# Designing an antibody Fv against a GyrI-like protein

The target was a GyrI-like domain-containing protein from Methanocrinis.

Target sequence: MSQYEIKIKNVPALRVASLWGKGLPFAVTVPEAYEELAAWMAKKSIPLPSGSPMGLALYYDDPASVPPEEVRFKVAMPVAAETPE

Starting Fv, numbered sequentially along each chain: VH: EVQLLESGGGLVQPGGSLRLSCAASGFTVSEHIMSWVRQAPGKGLEWVSAITIIGNRTYYADSVKGRFTISRDNSKNTLYLQMNSLRAEDTAVYYCVKPHRRYYSDDPESRESWGRGTTVTVSS VL: QSVLTQPPSVSEAPGQRVTIACSGSSSNNGNYVVSWYQQLPGKAPTLLIYYNSKRPSGVSDRFSGSKSGTSASLAISGLQSEDEADYYCAATVGSNFIWVFGGGTKVTVL

Predicted starting complex, target first:
Amino acid sequence: MSQYEIKIKNVPALRVASLWGKGLPFAVTVPEAYEELAAWMAKKSIPLPSGSPMGLALYYDDPASVPPEEVRFKVAMPVAAETPE
Amino acid sequence: EVQLLESGGGLVQPGGSLRLSCAASGFTVSEHIMSWVRQAPGKGLEWVSAITIIGNRTYYADSVKGRFTISRDNSKNTLYLQMNSLRAEDTAVYYCVKPHRRYYSDDPESRESWGRGTTVTVSS
Amino acid sequence: QSVLTQPPSVSEAPGQRVTIACSGSSSNNGNYVVSWYQQLPGKAPTLLIYYNSKRPSGVSDRFSGSKSGTSASLAISGLQSEDEADYYCAATVGSNFIWVFGGGTKVTVL
């Protein structure tokens, strides 16, 4: 029996605030990027998602093909549809 | 100009309690990860605790877990460290720290900042 | 518990290069990020290097950092008398924002 439950969900189109990050290990760099994005959102008076934040991470590079410090990713959090650029 | 000013240190007996404060100016405390670092006399640096922006999650060194509590009051722009069940080995200068932001290092709010420290002495 | 090991002291003549090692536990498989701090006598520490090799704005390029596996290094080139200080490495591992400091290295300019 698998210990993981995999679900397919419909997710509506999202307006997001986002931040480019880079580097390995992702266990360190991705959480730090989310905190910096949250700092920017707080400075702009953009509410963070309530409860646990619903966050997205987008990975753009194959870690085997790119120097560890240059591996690119993007972190994002949902914002209200009317949030300015 | 970013400034961090610690207070609340002093002399206390083992088993006692102290509350450290860190008054921040030049930036908004709730917009940053904040931490405490201590240095015992003649010794190296020891990380003590941190509080995050997302979820106000708190993290502690094993040596203080269960005895110390980090918190902040955003209306006063102030970070706190509540220290209970103090021991002789907690004797140190305690620094308030605003850690470096990694991706926006060129603006004043992204630069790492340390306070001058406040001294805690735990003695019988 | 994680340990970062530094030599207790290093020394060199003015103008020379000094290197400070910072060695972590092999059980982490090098899965951590290193920062370096300078502490001048009687002062609070200041950040020299973050994310293994990056310098914050305002830090001289005489300071350089590197990391390979479980081993990290700080180099000071063109050593000057004002570089006499204690130097600490620090590491973060994983997403729990826990930090570990090395024991510190006293740099002496001869």

All structures and binding outcomes here came from a structure prediction model, and none was measured.

## Contacts along the target helix

The first variant, VL F97->S, was far inferior to the starting design by the score. VL F97, in CDR-L3, had rested against target P31 and E35, and with serine there the model could not place the antibody reliably. A small polar side chain probably could not cover the helix surface as the ring had.

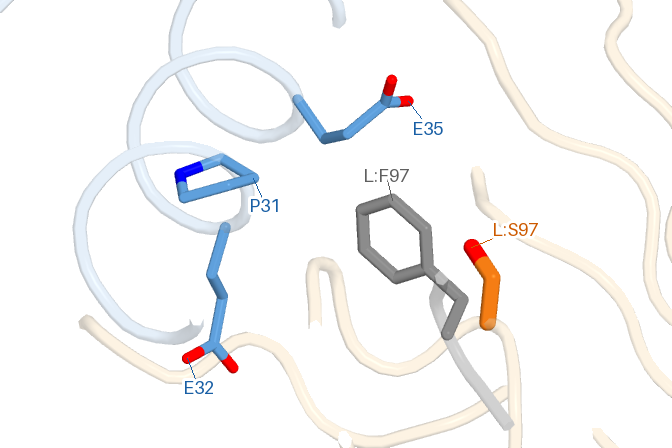
VL F97->S near target P31, E32 and E35, with the old side chain gray, the new one orange and target residues blue. Here and below, any dashes link polar atoms that lie close in one sampled model; the text counts only contacts that most of the models share.

VH E109->I also scored far below the baseline, which was still the starting design. This CDR-H3 glutamate had formed a salt bridge with target K43. Isoleucine has no charge to offer a lysine, which may explain why no dependable pose emerged.

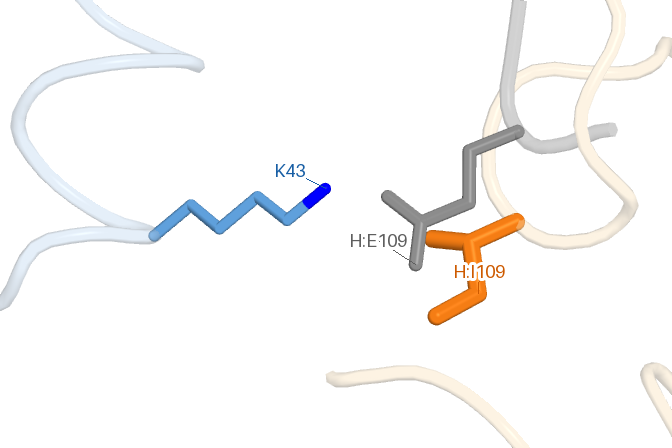
VH E109->I beside target K43.

The score rated VH I53->H + VH Y104->I + VH E109->D + VL F97->Y far inferior. The original residues had touched target E35 and A39, E36, K43, and P31 and E35, respectively. With all four sites altered and the pose uncertain, no single edit could be blamed.

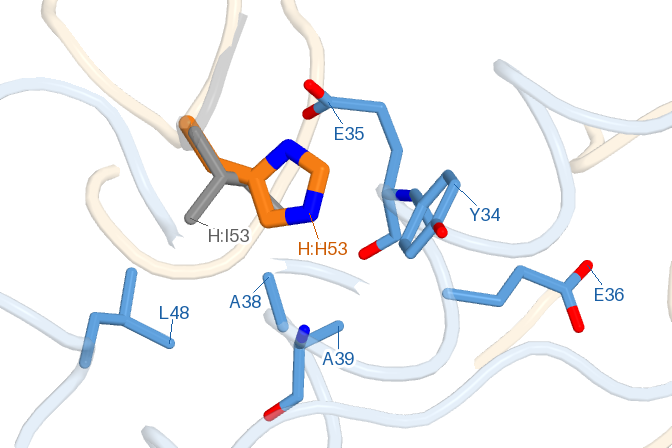
VH I53->H near target E35, A38 and A39, overlaid on the earlier pose.

## CDR-H3 and the patch around target L19

VH I54->V + VH R101->L + VH Y103->F + VH E109->D was far inferior by the score and yielded no trustworthy pose. VH I54 had nestled among target Y34, E35, A38, P53 and M77, while VH R101 lay against E36 and VH Y103 reached L19, G21, A33 and E36. Shortening the well-packed isoleucine or removing a positive charge beside a glutamate could each have hurt.

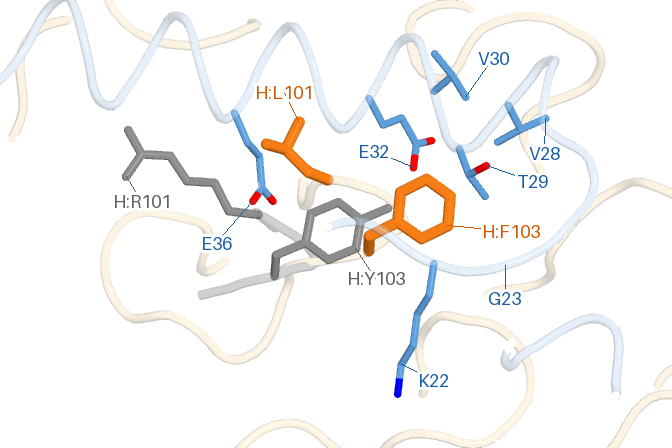
VH Y103->F and VH R101->L near target T29, E32 and E36, overlaid on the earlier pose.

VH N56->G + VH Y103->F + VH E109->D + VL S95->A was superior by the score and became the baseline. Without the hydroxyl, VH F103 kept the tyrosine's contacts and added target T29 and E32, a plausible fit for a patch lined by leucine, glycine and alanine. VH D109 preserved the salt bridge to target K43, and VH Y104 gained a backbone hydrogen bond to E36.

VL A95 stayed against target P31 but lacked the serine's backbone bond to A27, and VH 56 made no lasting contact either way. Credit could not be divided, but the result shifted suspicion for the preceding variant toward VH I54->V and VH R101->L.

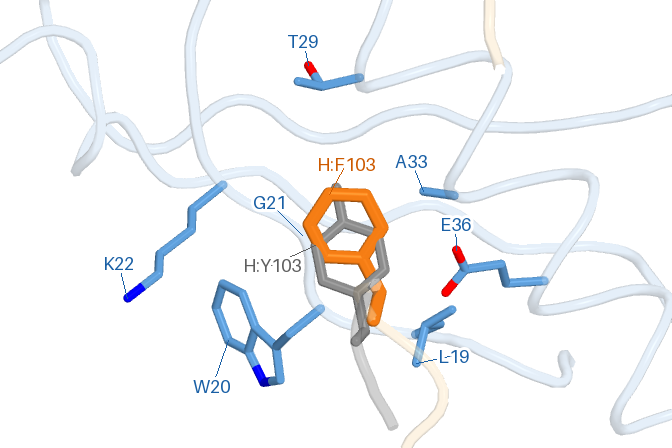
VH Y103->F among target L19, G21, T29, A33 and E36.

## CDR-H2 and the light chain loops

By the score, VL Y51->R was inferior to the new baseline. The CDR-L2 tyrosine had hydrogen-bonded to the backbone of target L24 and leaned on E69, whereas arginine only grazed K22 and E69. A potential charge pair apparently did not make up for the ring and its hydroxyl.

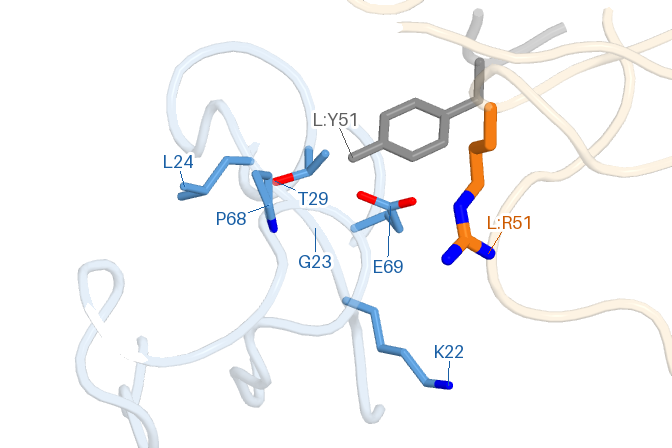
VL Y51->R near target K22, L24 and E69.

VH T52->I proved superior by the score and was carried forward. Both residues sat against target E35 from CDR-H2, so the contacts did not explain the gain. Isoleucine may have covered the nonpolar part of the glutamate side chain more fully.

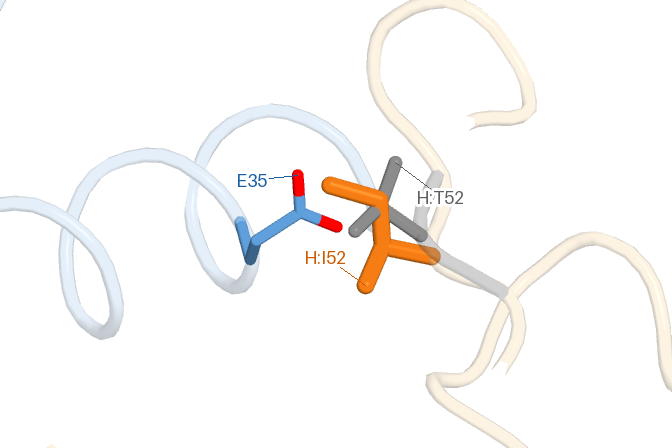
VH T52->I beside target E35.

The score also favored VL Y32->F + VL K54->E + VL V93->Y, which became the next baseline. VL 32 brushed target P25 before and after, and VL 54 stayed clear of the target. The larger VL Y93 just reached target A27 and V28, where valine had made no steady contact. That small addition did little to explain the improvement, and none of the edits was tested alone.

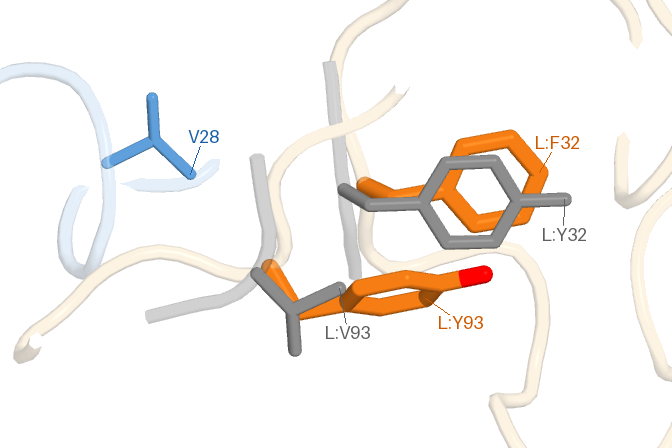
VL Y32->F and VL V93->Y with target V28.

## Around target E35 and E36

VH I53->G + VH F103->R + VH Y104->D + VL Y51->L was far inferior by the score, leaving the baseline unchanged and the pose unresolved. The edits removed VH I53's side chain from target A38 and A39, and the hydroxyl that VL Y51 offered to L24. They also put charges in place of the rings facing target L19 and W40, with the aspartate near acidic E36. Any of these could have been costly.

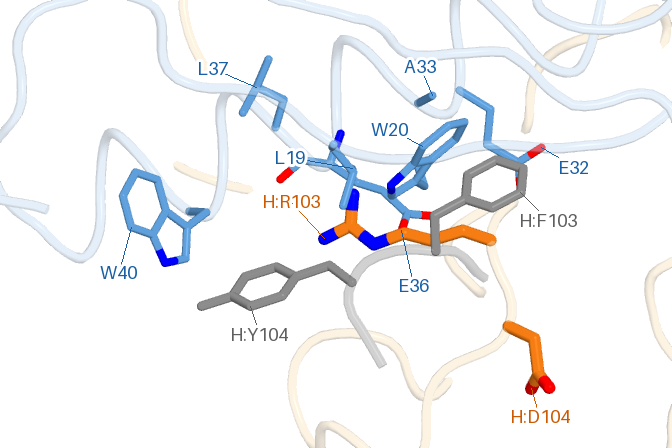
VH F103->R and VH Y104->D near target L19, E36 and W40, overlaid on the earlier pose.

For VH E31->G + VH I33->V + VL F32->W + VL F97->Q, the score fell far below the baseline. In CDR-H1, glycine gave up VH E31's salt bridge to target K43, and valine only skimmed E35, where isoleucine had packed. VL W32 lost a faint contact with target P25, and VL Q97 held neither P31 nor E35. The interface thinned at several points, and the last loss echoed the result with serine at VL 97.

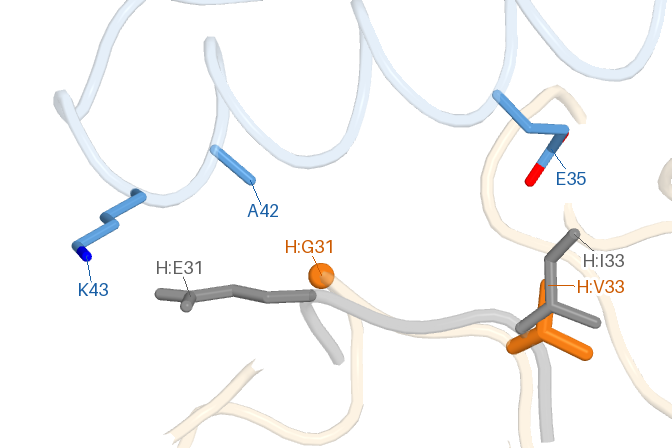
VH E31->G and VH I33->V near target E35, A42 and K43.

VH I33->T + VH I54->P + VH D109->E came out inferior by the score. Threonine gained hydrogen bonds to target E35, and glutamate kept the K43 salt bridge. Proline, however, lost VH I54's contacts with target Y34 and M77 and, having no backbone NH, its hydrogen bond to E35. The new polar contacts seemingly did not offset those losses.

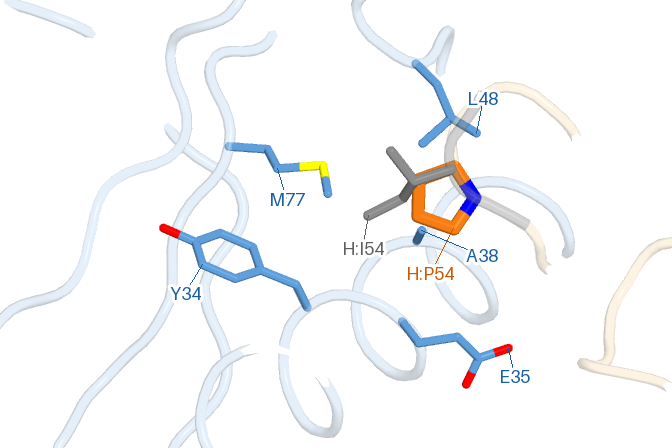
VH I54->P near target Y34, E35, A38 and M77.

The single edit VH Y104->P was inferior by the score too. Tyrosine had lain against target A39 and W40 while its backbone bonded to E36, but proline made no steady contact. Although VH R101 gained a salt bridge to target E36, VH R102 lost its backbone bond there and VH F103 lost L19. Proline probably disturbed the neighboring stretch of loop.

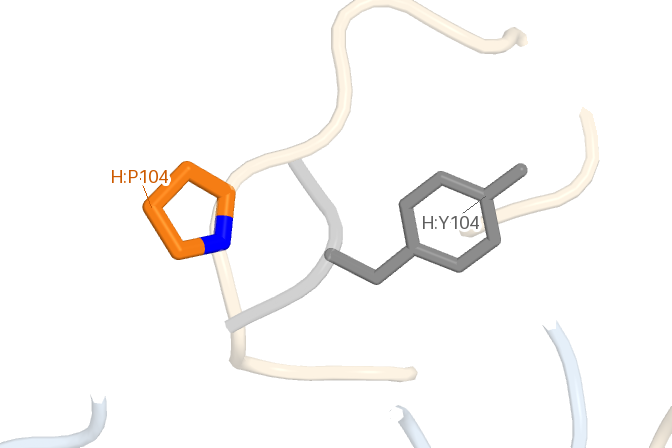
VH Y104->P, with the old binder overlaid on the new pose and no target residue near enough to draw.

## The VH 103 site and the flanking loops

VH F103->W was far inferior by the score. Tryptophan kept the backbone bond to target E36 and most of the packing, trading E32 for T29, while VH R102 also lost its packing on E32. Such modest changes did not account for so large a drop, though the bigger ring may have fitted poorly.

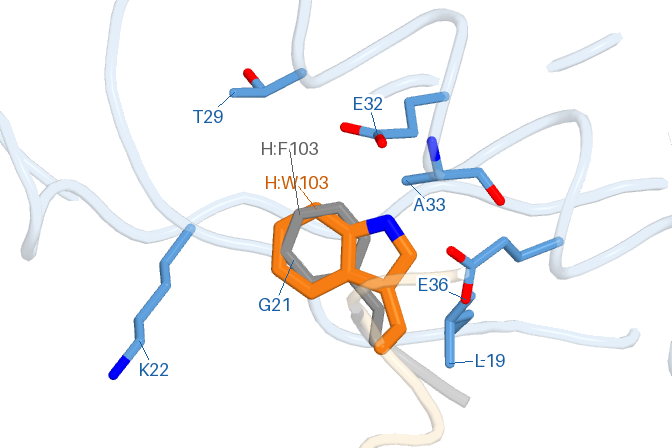
VH F103->W among target L19, G21, T29, E32 and E36.

With VH E31->L + VH I53->Q + VH R101->K, the score was again far inferior, and the model settled on no clear pose. Leucine could not replace the salt bridge to target K43, glutamine brought a polar group to the site facing A38 and A39, and lysine kept the charge beside E36 but changed its shape. Their separate effects remained unknown.

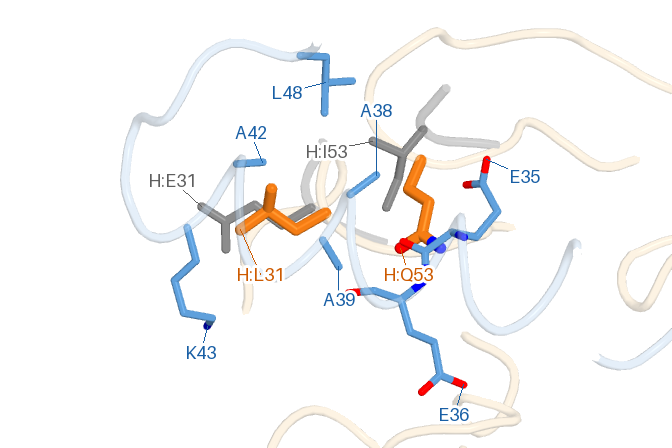
VH I53->Q and VH E31->L near target A38, A39 and K43, overlaid on the earlier pose.

VH V29->I + VH F103->P + VH R111->Y scored far below the baseline and gave no reliable pose. Neither VH V29 nor VH R111 had steadily touched the target. The likeliest cause was proline, which removed the ring reaching target L19 and constrained the backbone beside E36, though indirect effects of the other edits were possible.

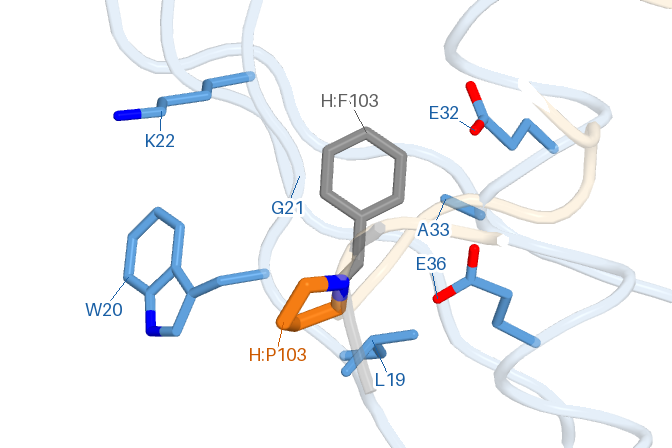
VH F103->P near target L19, A33 and E36, overlaid on the earlier pose.

The score placed VH F103->M below the baseline. Methionine touched target G21, T29, E32, A33 and E36 but lost L19, K22 and the backbone bond to E36. The salt bridge from VH D109 to target K43 disappeared as well. Hydrophobicity alone seemed insufficient at this site.

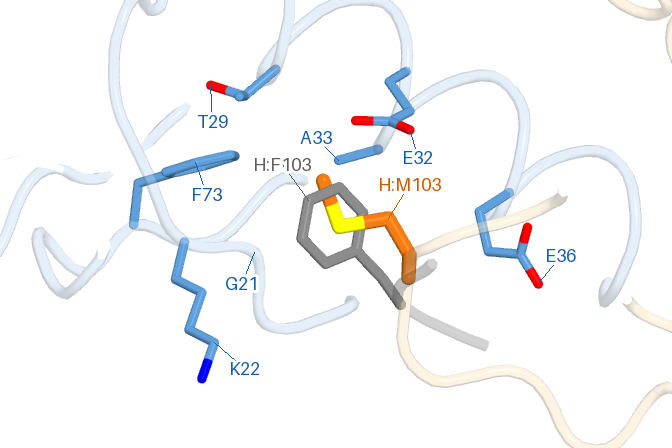
VH F103->M among target G21, T29, A33 and E36.

VH I52->T + VH I54->V + VL T92->K + VL N96->D was inferior by the score. New salt bridges linked VL K92 to target E32 and VH R57 to E35, while VL 96 remained out of contact. Valine kept the backbone bond to target E35 but no longer reached Y34, A38 or M77. That lost packing, together with undoing the helpful edit at VH 52, probably outweighed the new charge pairs.

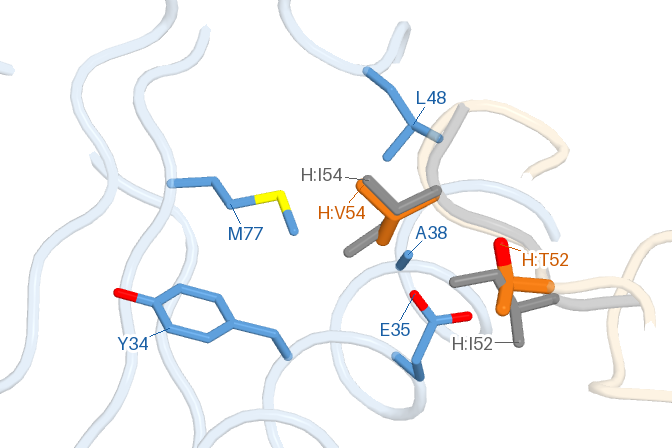
VH I54->V and VH I52->T near target Y34, E35, A38 and M77.

## What this target wants from a binder

The best design carried VH T52->I + VH N56->G + VH Y103->F + VH E109->D + VL Y32->F + VL K54->E + VL V93->Y + VL S95->A. It was far superior to the start by the score, with moderate confidence in its predicted interface.

Its sequence: VH: EVQLLESGGGLVQPGGSLRLSCAASGFTVSEHIMSWVRQAPGKGLEWVSAIIIIGGRTYYADSVKGRFTISRDNSKNTLYLQMNSLRAEDTAVYYCVKPHRRFYSDDPDSRESWGRGTTVTVSS VL: QSVLTQPPSVSEAPGQRVTIACSGSSSNNGNFVVSWYQQLPGKAPTLLIYYNSERPSGVSDRFSGSKSGTSASLAISGLQSEDEADYYCAATYGANFIWVFGGGTKVTVL

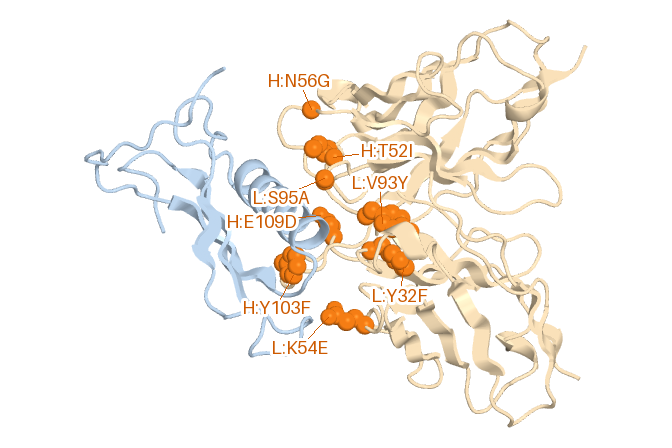
The final complex, with the target pale blue, the binder pale orange and side chains that differ from the start as orange spheres.

The predictions favored a binder that covered the target helix from P31 to K43 with well-fitted nonpolar side chains. That meant isoleucines at VH 52 and VH 54 around target E35, the latter reaching Y34 and M77, and a phenyl ring at VH 103 extending to L19. Backbone hydrogen bonds ran from VH 53 and 54 to target E35 and from VH 102 to 104 to E36.

Around that core, the model preferred tyrosine at VH 104 against target A39 and W40, phenylalanine at VL 97 against P31, and tyrosine at VL 51 bonding to L24. Target K43 called for an acidic partner at VH 109 and perhaps another at VH 31.

The predictions argued against tryptophan or methionine at VH 103, proline in the backbone-bonding stretches, small or polar replacements at VL 97, and giving up close packing in exchange for extra salt bridges.